The target is a bacterial SH3b domain-containing protein.

Target sequence: MKKYFIYLIPFTVFILFGSVEAWEVKSGDLFHVTGCENGELLVPVVNMWSKPGGLLTGAKVVGKLSGDGREDHGLKCQGAVVRTLEVREFKGRTFLKIKSIVNSKIGWITDSFVGKKFSESKCKSFFSDPEHIKNCLGK

Starting minibinder: MTREEMEKEIDTFSEEELEKYIEVAEILAGFKAPKNTTVRQKREILFLLLEGLFLSPEEIKAIAKAMQ

This is the structural model for those sequences.
């Protein structure tokens, strides 16, 4: 039908906006965890879990991640830096197995806490501790 | 439950219910969310708290009832 193109344009625009808002992370990506929504800090700490499915499935908190950074360093809403190890779909949700660069712990979070992508090229300038630089570079 | 389904269920909660469920979620999470918030902000806070706990709105309601 010749008008299907016009009908699809609103749907296409919605998908593009959704893609921008739901930044798609893949295995190997580094990013800042964020506890913010629309630039406002709502959740200051993000728990890392031993497995997907959380508290009611017997999972344990294995680590904690800051959802925010120092505003006077230009890091508002740019929390802990993590490396994505695995992406898994589970019960209609996307779960990420991640490694925290600073605390070296490994655990699961939902993709709702994915913030700004972190460039691996910044590992040596952003971190000063040699162990953190090593974790950031994937060593 | 999809993110959209979860958000829709949270939208049905009164402000008093939101405050109650946020308080329970804060206890489970071990930290406090911001105070002096609008109803819309409370919905967003509860959503993220539940996401951080891997809990559904139905589950936090059941936990809150059990804690009374």
């Amino acid at each position: 039908m010749k008008k299907y193109f016009i009908y699809l344009i609103p749907f296409t625009v919605f998908i593009l906006f959704g893609s921008v808002e739901a930044w798609e992370v893949k295995s190997g990506d580094l990013f800042h965890v964020t506890g913010c929504e629309n630039g406002e800090l709502l959740v200051p700490v993000v728990n890392m879990w031993s497995k997907p499915g959380g508290l009611l499935t017997g999972a344990k908190v294995v680590g904690k991640l800051s959802g925010d950074g120092r505003e006077d360093h230009g890091l508002k809403c740019q929390g802990a830096v993590v490396r994505t190890l695995e992406v898994r779909e589970f019960k209609g949700r996307t779960f990420l197995k991640i490694k925290s660069i600073v605390n070296s712990k490994i655990g699961w979070i939902t993709d709702s806490f994915v913030g700004k992508k972190f460039s691996e090229s910044k590992c040596k300038s952003f971190f000063s501790d040699p162990e953190h630089i090593k974790n950031c570079l994937g060593k | 439950m999809t993110r959209e389904e979860m958000e829709k269920e949270i939208d049905t909660f009164s402000e008093e219910e939101l405050e109650k469920y946020i308080e329970v979620a804060e206890i489970l999470a071990g930290f406090k969310a911001p105070k002096n918030t609008t109803v819309r902000q409370k919905r967003e806070i509860l959503f993220l708290l539940l996401e951080g706990l891997f809990l559904s709105p139905e589950e936090i309601k059941a936990i809150a009832k059990a804690m009374q």

Every structure and effect described here comes from computational prediction, and none has been measured.

The sequence containing leucine 48 to tyrosine and glutamate 51 to leucine is predicted to bind far more loosely than the starting design, which remains the working design. Both positions lie in the binder's third helix. Leu48 rests against target Leu42, Val43 and Phe113, while Glu51 forms a salt bridge with target Arg93 and hydrogen bonds with Thr110 and Ser112. The variant has no reliable placement. Leucine cannot supply those polar bonds, and tyrosine may crowd its site, but the effects cannot be separated.

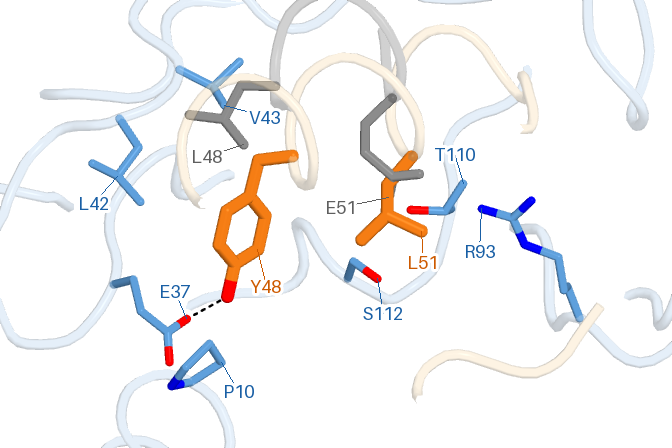
Leucine 48 to tyrosine and glutamate 51 to leucine near target Leu42, Val43 and Arg93, with old side chains gray, new ones orange and target residues blue. Only one of the repeated predictions is pictured each time, with dashes for its possible hydrogen bonds; the description keeps to bonds found in a majority of the models.

Following lysine 32 to isoleucine and phenylalanine 54 to glycine, both in binder loops, predicted binding is greatly reduced, with no dependable bound structure. Lys32 only grazes target Pro44, whereas Phe54 nestles among target Trp49, Pro52, Gly53, Gly54, Phe95, Trp108, Ile109 and Thr110. Emptying this aromatic pocket is the likelier cause.

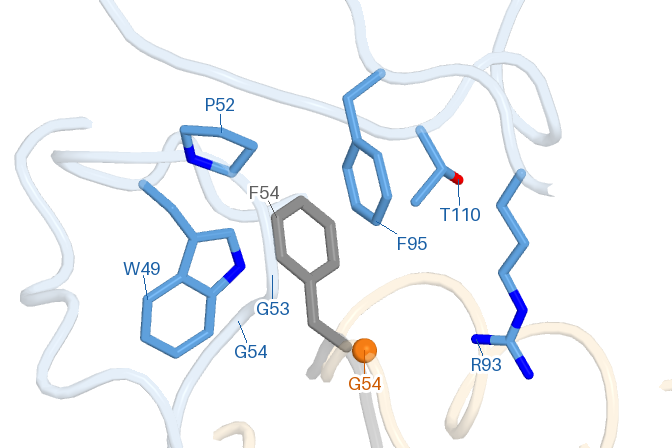
Phenylalanine 54 to glycine, with target Trp49, Pro52 and Phe95.

By the model's reckoning, the variant with phenylalanine 31 to isoleucine and alanine 33 to valine is a stronger binder, and it becomes the working design. In this loop, Phe31 spreads over target Val43, Pro44 and Val45, while Ile31 settles on Val45 alone. Val33 brushes target Leu42 and Val43, and binder Arg40 gains a salt bridge with target Glu40. The branched side chains may seat the loop better, though neither can take sole credit.

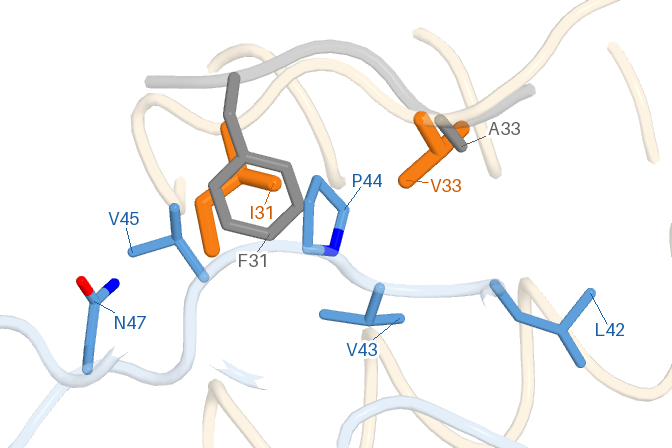
Phenylalanine 31 to isoleucine and alanine 33 to valine, with target Leu42, Val43, Pro44 and Val45.

The sequence carrying glutamate 51 to lysine and phenylalanine 54 to leucine is expected to bind much more loosely, and the model cannot place it with confidence. Lysine would put a positive charge beside target Arg93, Glu51's former partner, although target Asp111 is also near. Leucine keeps position 54 hydrophobic but offers the pocket no ring. Either change could be responsible.

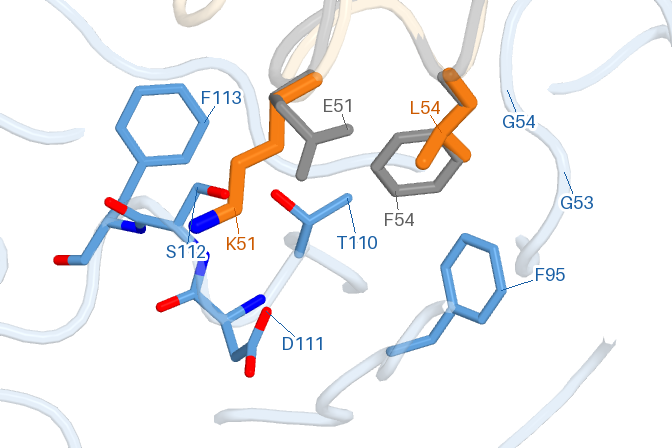
Glutamate 51 to lysine and phenylalanine 54 to leucine, laid onto the earlier design's pose, with target Phe95, Thr110 and Asp111.

After leucine 49 to alanine and leucine 55 to serine, computed binding falls sharply and no convincing complex forms. Binder Leu49, in the third helix, covers target Val43, and binder Leu55, in the following loop, lies against target Leu56. Smaller side chains would probably leave both nonpolar patches exposed.

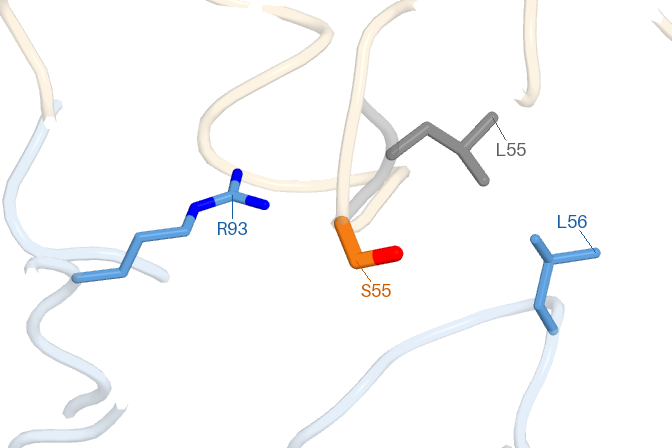
Leucine 55 to serine, laid onto the earlier design's pose, with target Leu56 and Arg93.

The model rates the variant with arginine 3 to lysine and serine 56 to threonine a stronger binder, and both changes are carried forward. In the first helix, Arg3 pairs with target Glu37, whereas Lys3 forms a salt bridge with target Asp111 and a hydrogen bond with Ser112. Loop position 56 makes no lasting target contact in either form, so the new partners of Lys3 are the more plausible explanation.

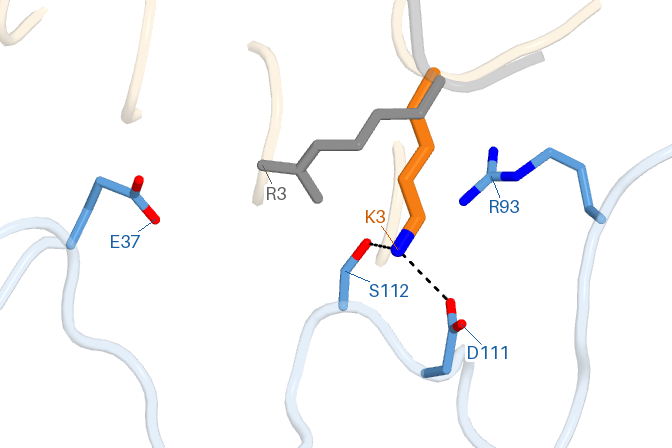
Arginine 3 to lysine, with target Glu37, Asp111 and Ser112.

The sequence containing valine 33 to asparagine and proline 34 to arginine is predicted to bind more loosely. Asn33 skims the same target residues as valine, Leu42, Val43 and Pro44. Arg34, however, gives up proline's packing against target Leu42 and only brushes Leu41. Polar side chains seem poorly matched to this nonpolar stretch, and losing proline may also loosen the loop.

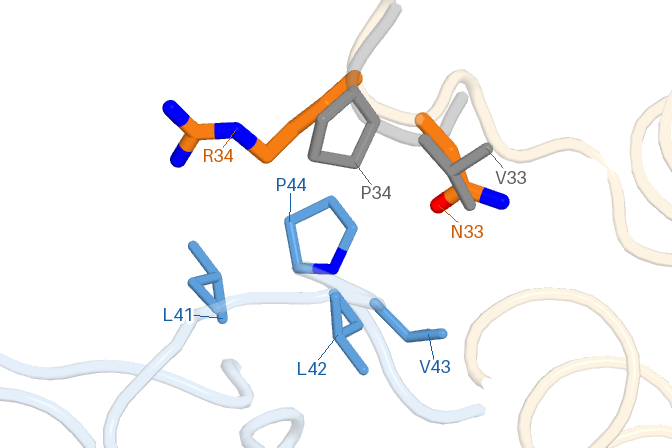
Valine 33 to asparagine and proline 34 to arginine, with target Leu41, Leu42, Val43 and Pro44.

Following lysine 3 to arginine and valine 33 to alanine, both returns to the starting residues, predicted binding is reduced. Arg3 leaves target Asp111 and Ser112 for Glu37, and Ala33 keeps only a light touch on target Leu42. The result supports retaining Lys3 and Val33 without showing which matters more.

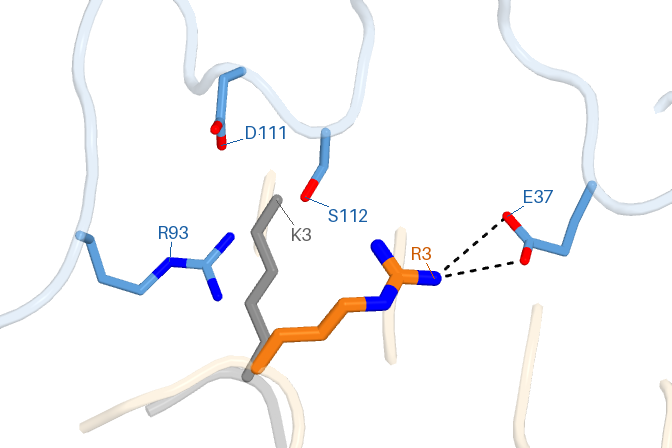
Lysine 3 to arginine, with target Glu37, Asp111 and Ser112.

By the model's estimate, the variant with leucine 28 to histidine and alanine 29 to asparagine is a far weaker binder, with no trustworthy bound arrangement. In the second helix, Leu28 leans on target Leu55, and the backbone of Ala29 hydrogen bonds to target Asn47. Histidine may suit the leucine poorly, and asparagine may obstruct the backbone's close approach.

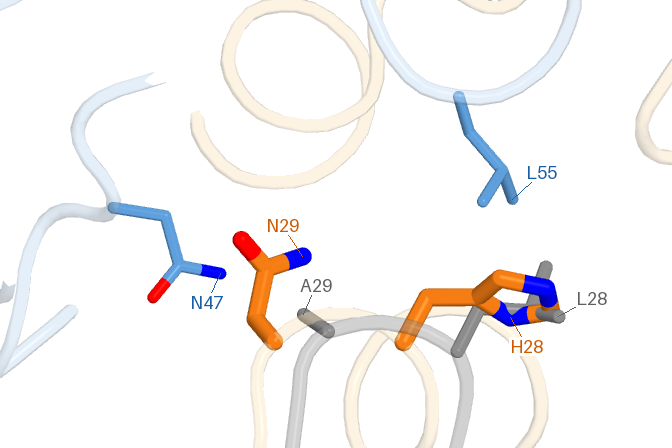
Leucine 28 to histidine and alanine 29 to asparagine, laid onto the earlier design's pose, with target Asn47 and Leu55.

The sequence with lysine 3 to glutamine alone is expected to bind far more loosely. Gln3 holds no steady target contact, so the bonds to target Asp111 and Ser112 disappear, and binder Leu49 also loses target Val43. This isolated change suggests that a neutral amide cannot stand in for lysine's charge and reach.

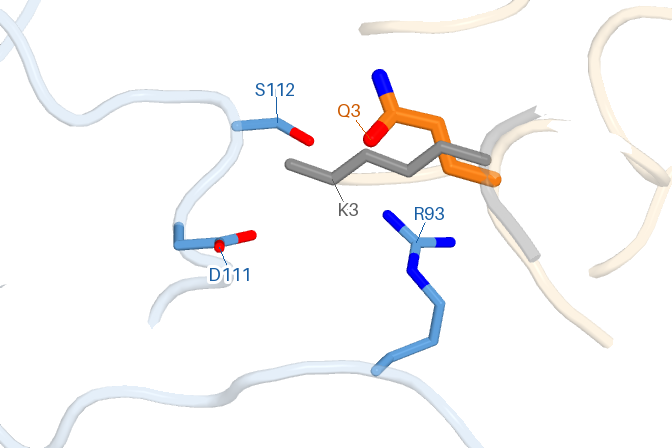
Lysine 3 to glutamine, with target Arg93, Asp111 and Ser112.

With isoleucine 45 to phenylalanine, modelled binding is greatly reduced and the binder's position becomes uncertain. Ile45 sits in the third helix against target Leu42. Since both side chains are hydrophobic, the difficulty is probably the ring's bulk or shape.

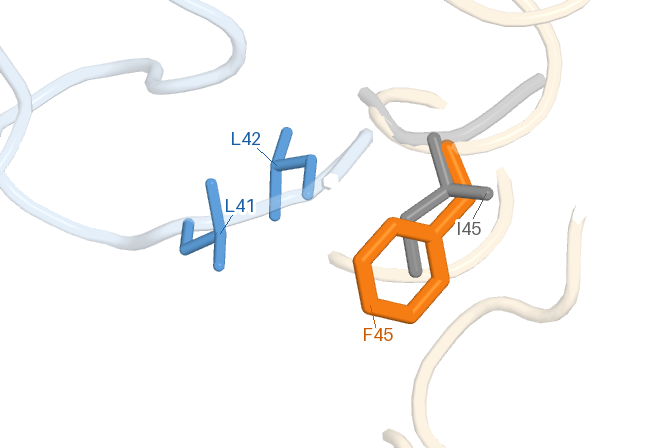
Isoleucine 45 to phenylalanine, with target Leu41 and Leu42.

By the model's reckoning, the glutamate 44 to arginine variant is a stronger binder, and it becomes the working design. In the third helix, Glu44 lies against target Leu42 and the like-charged Glu37. Arg44 gives up Leu42 but forms a salt bridge with Glu37, while binder Pro34 gains contact with target Leu41 and binder Leu48 with Glu37. Turning repulsion into attraction plausibly draws this edge together.

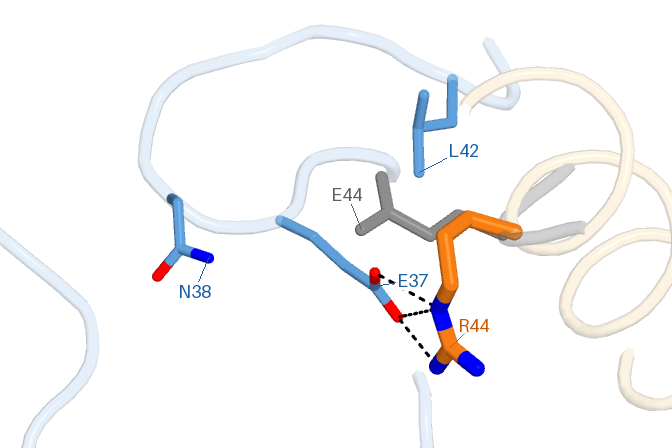
Glutamate 44 to arginine, with target Glu37, Asn38 and Leu42.

The sequence containing lysine 3 to glutamate and glycine 52 to phenylalanine is predicted to bind much more loosely. Glu3 forfeits target Asp111 and Ser112 and merely grazes Arg93. Phe52, in the third helix, keeps the backbone hydrogen bond to target Trp49 and adds packing against Val46, Asn47, Trp49 and Phe113, but binder Pro34 and Leu49 lose target Leu41 and Val43, respectively. Losing Lys3 was already costly alone, so the ring's own effect is unclear.

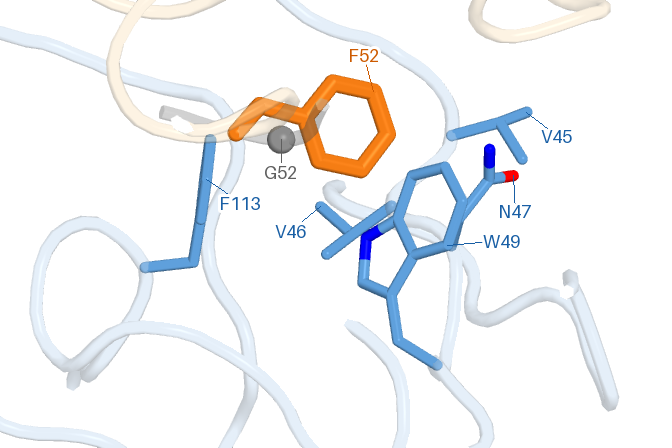
Glycine 52 to phenylalanine, with target Val46, Asn47, Trp49 and Phe113.

Following isoleucine 31 to methionine and arginine 44 to glutamine, computed binding drops steeply. Met31 reaches target Val43 as well as Val45. Gln44 touches target Glu37 and Leu42 but cannot form a salt bridge. The contacts gained with Arg44 vanish, as does the pairing of binder Arg40 with target Glu40. The missing charge is a plausible cause, though methionine may contribute.

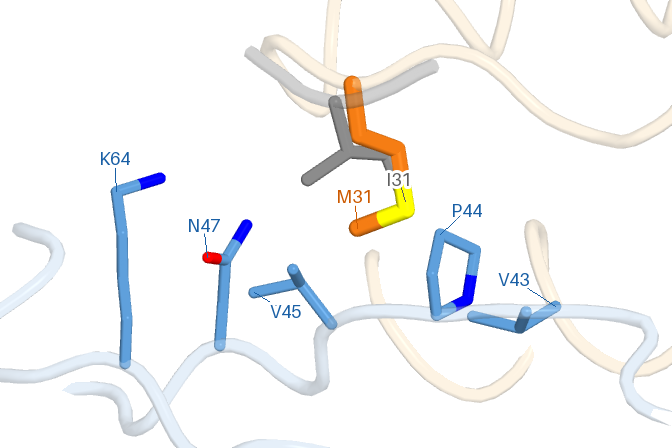
Isoleucine 31 to methionine, with target Val43, Pro44 and Val45.

The model judges the arginine 40 to lysine variant about as good a binder as the working design, which keeps arginine. Lys40, in the third helix, loses the salt bridge with target Glu40, and binder Pro34 slips from target Leu41. Both contacts appear dispensable.

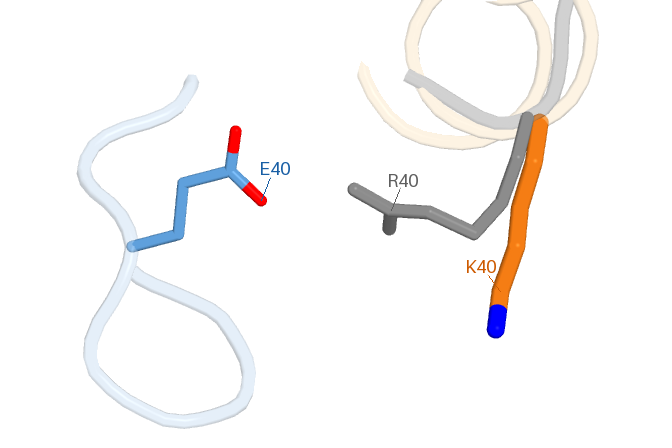
Arginine 40 to lysine, with target Glu40.

The sequence carrying glutamate 59 to proline is predicted to bind with essentially unchanged tightness, and glutamate is retained. Either residue, in the fourth helix, rests against target Leu56, suggesting that this contact needs no charge.

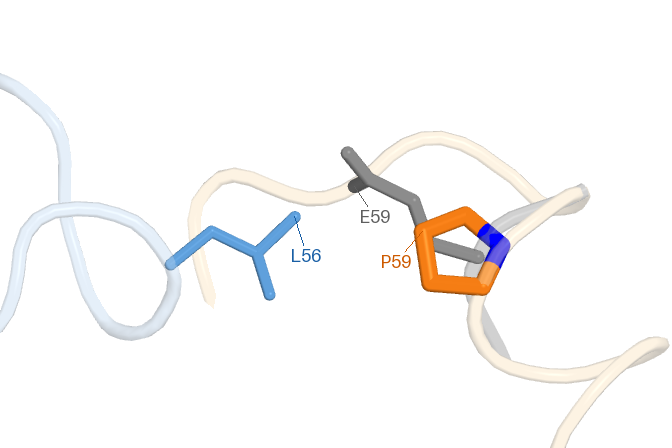
Glutamate 59 to proline, with target Leu56.

After isoleucine 31 to lysine, predicted binding is greatly reduced. Lys31 still lies on target Val45 and adds a hydrogen bond to its backbone, and binder Met6 meets target Arg93. However, Pro34 loses target Leu41 and Leu49 loses target Val43. The new bond probably cannot repay the cost of placing a charge against a nonpolar surface.

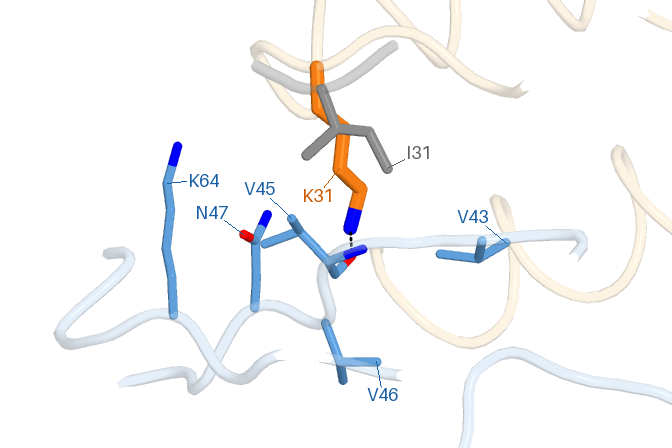
Isoleucine 31 to lysine, with target Val43, Val45 and Asn47.

By the model's estimate, the variant with methionine 1 to tryptophan and leucine 48 to lysine is a weaker binder. Trp1, at the chain's start, loses a backbone hydrogen bond with target Lys91 and only brushes Arg93. Lys48 leaves target Glu37 but stays against Leu42, Val43 and Phe113, and bonds to the backbone of Ser112. Binder Gly30 and Ile31 gain target Lys64 and Asn47, while Lys3 loses target Ser112 and Pro34 loses target Leu41 and Leu42. Lysine's hydrocarbon stem may imitate leucine only partly, though the terminal change could also matter.

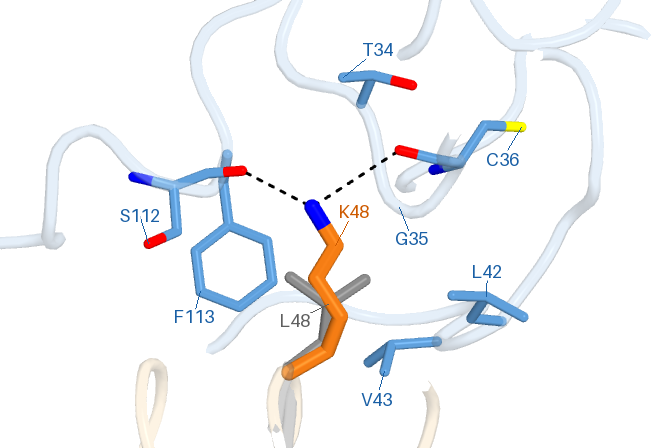
Leucine 48 to lysine, with target Leu42, Val43, Ser112 and Phe113.

The sequence containing leucine 28 to tryptophan and isoleucine 45 to valine is expected to bind about as tightly as the working design, and is not adopted. Trp28 still meets target Leu55 and Val45 still meets target Leu42, while binder Pro34 shifts from target Leu42 to Pro44. In this pairing, position 28 accepts a large ring and position 45 a smaller branched side chain.

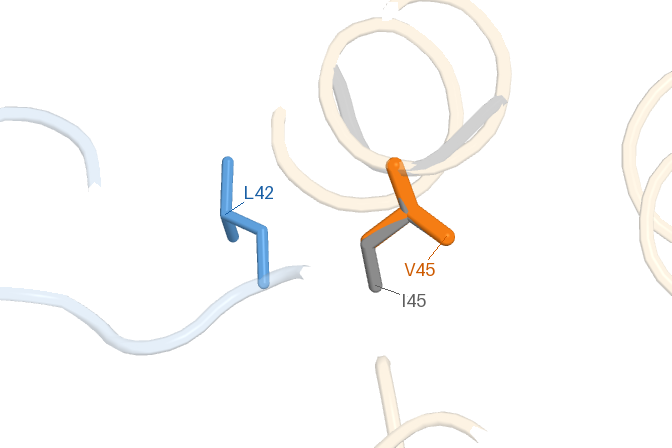
Isoleucine 45 to valine, with target Leu42.

The best design overall is the working design carrying Lys3, Ile31, Val33, Arg44 and Thr56. It is predicted to bind far more strongly than the start, with a confidently modelled interface.

Final sequence: MTKEEMEKEIDTFSEEELEKYIEVAEILAGIKVPKNTTVRQKRRILFLLLEGLFLTPEEIKAIAKAMQ

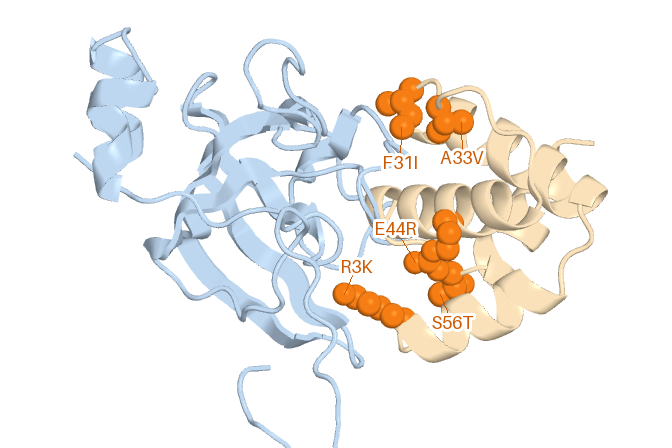
The whole final complex, with the target pale blue, the binder pale orange and side chains that differ from the start as orange spheres.

For this target, the predictions favor a hydrophobic center with well-placed charges around it. Binder Phe54 fills the pocket lined by target Trp49, Phe95 and Trp108, while Pro34, Ile45, Leu48 and Leu49 cover the target's Leu41 to Val43 stretch. Binder Leu28 and Leu55 meet target Leu55 and Leu56, respectively, and Glu51 pairs with target Arg93. Much of this evidence comes from paired changes, so individual contributions remain uncertain.

The clearest predicted preferences are lysine at binder position 3 for target Asp111 and Ser112, arginine at 44 for target Glu37, and branched nonpolar side chains at 31 and 45 for target Val45 and Leu42. Positions 40 and 59 tolerate the changes tried. The predictions argue against removing the positive charge at 3, introducing one at 31, placing phenylalanine at 45 or shrinking the side chain at 54.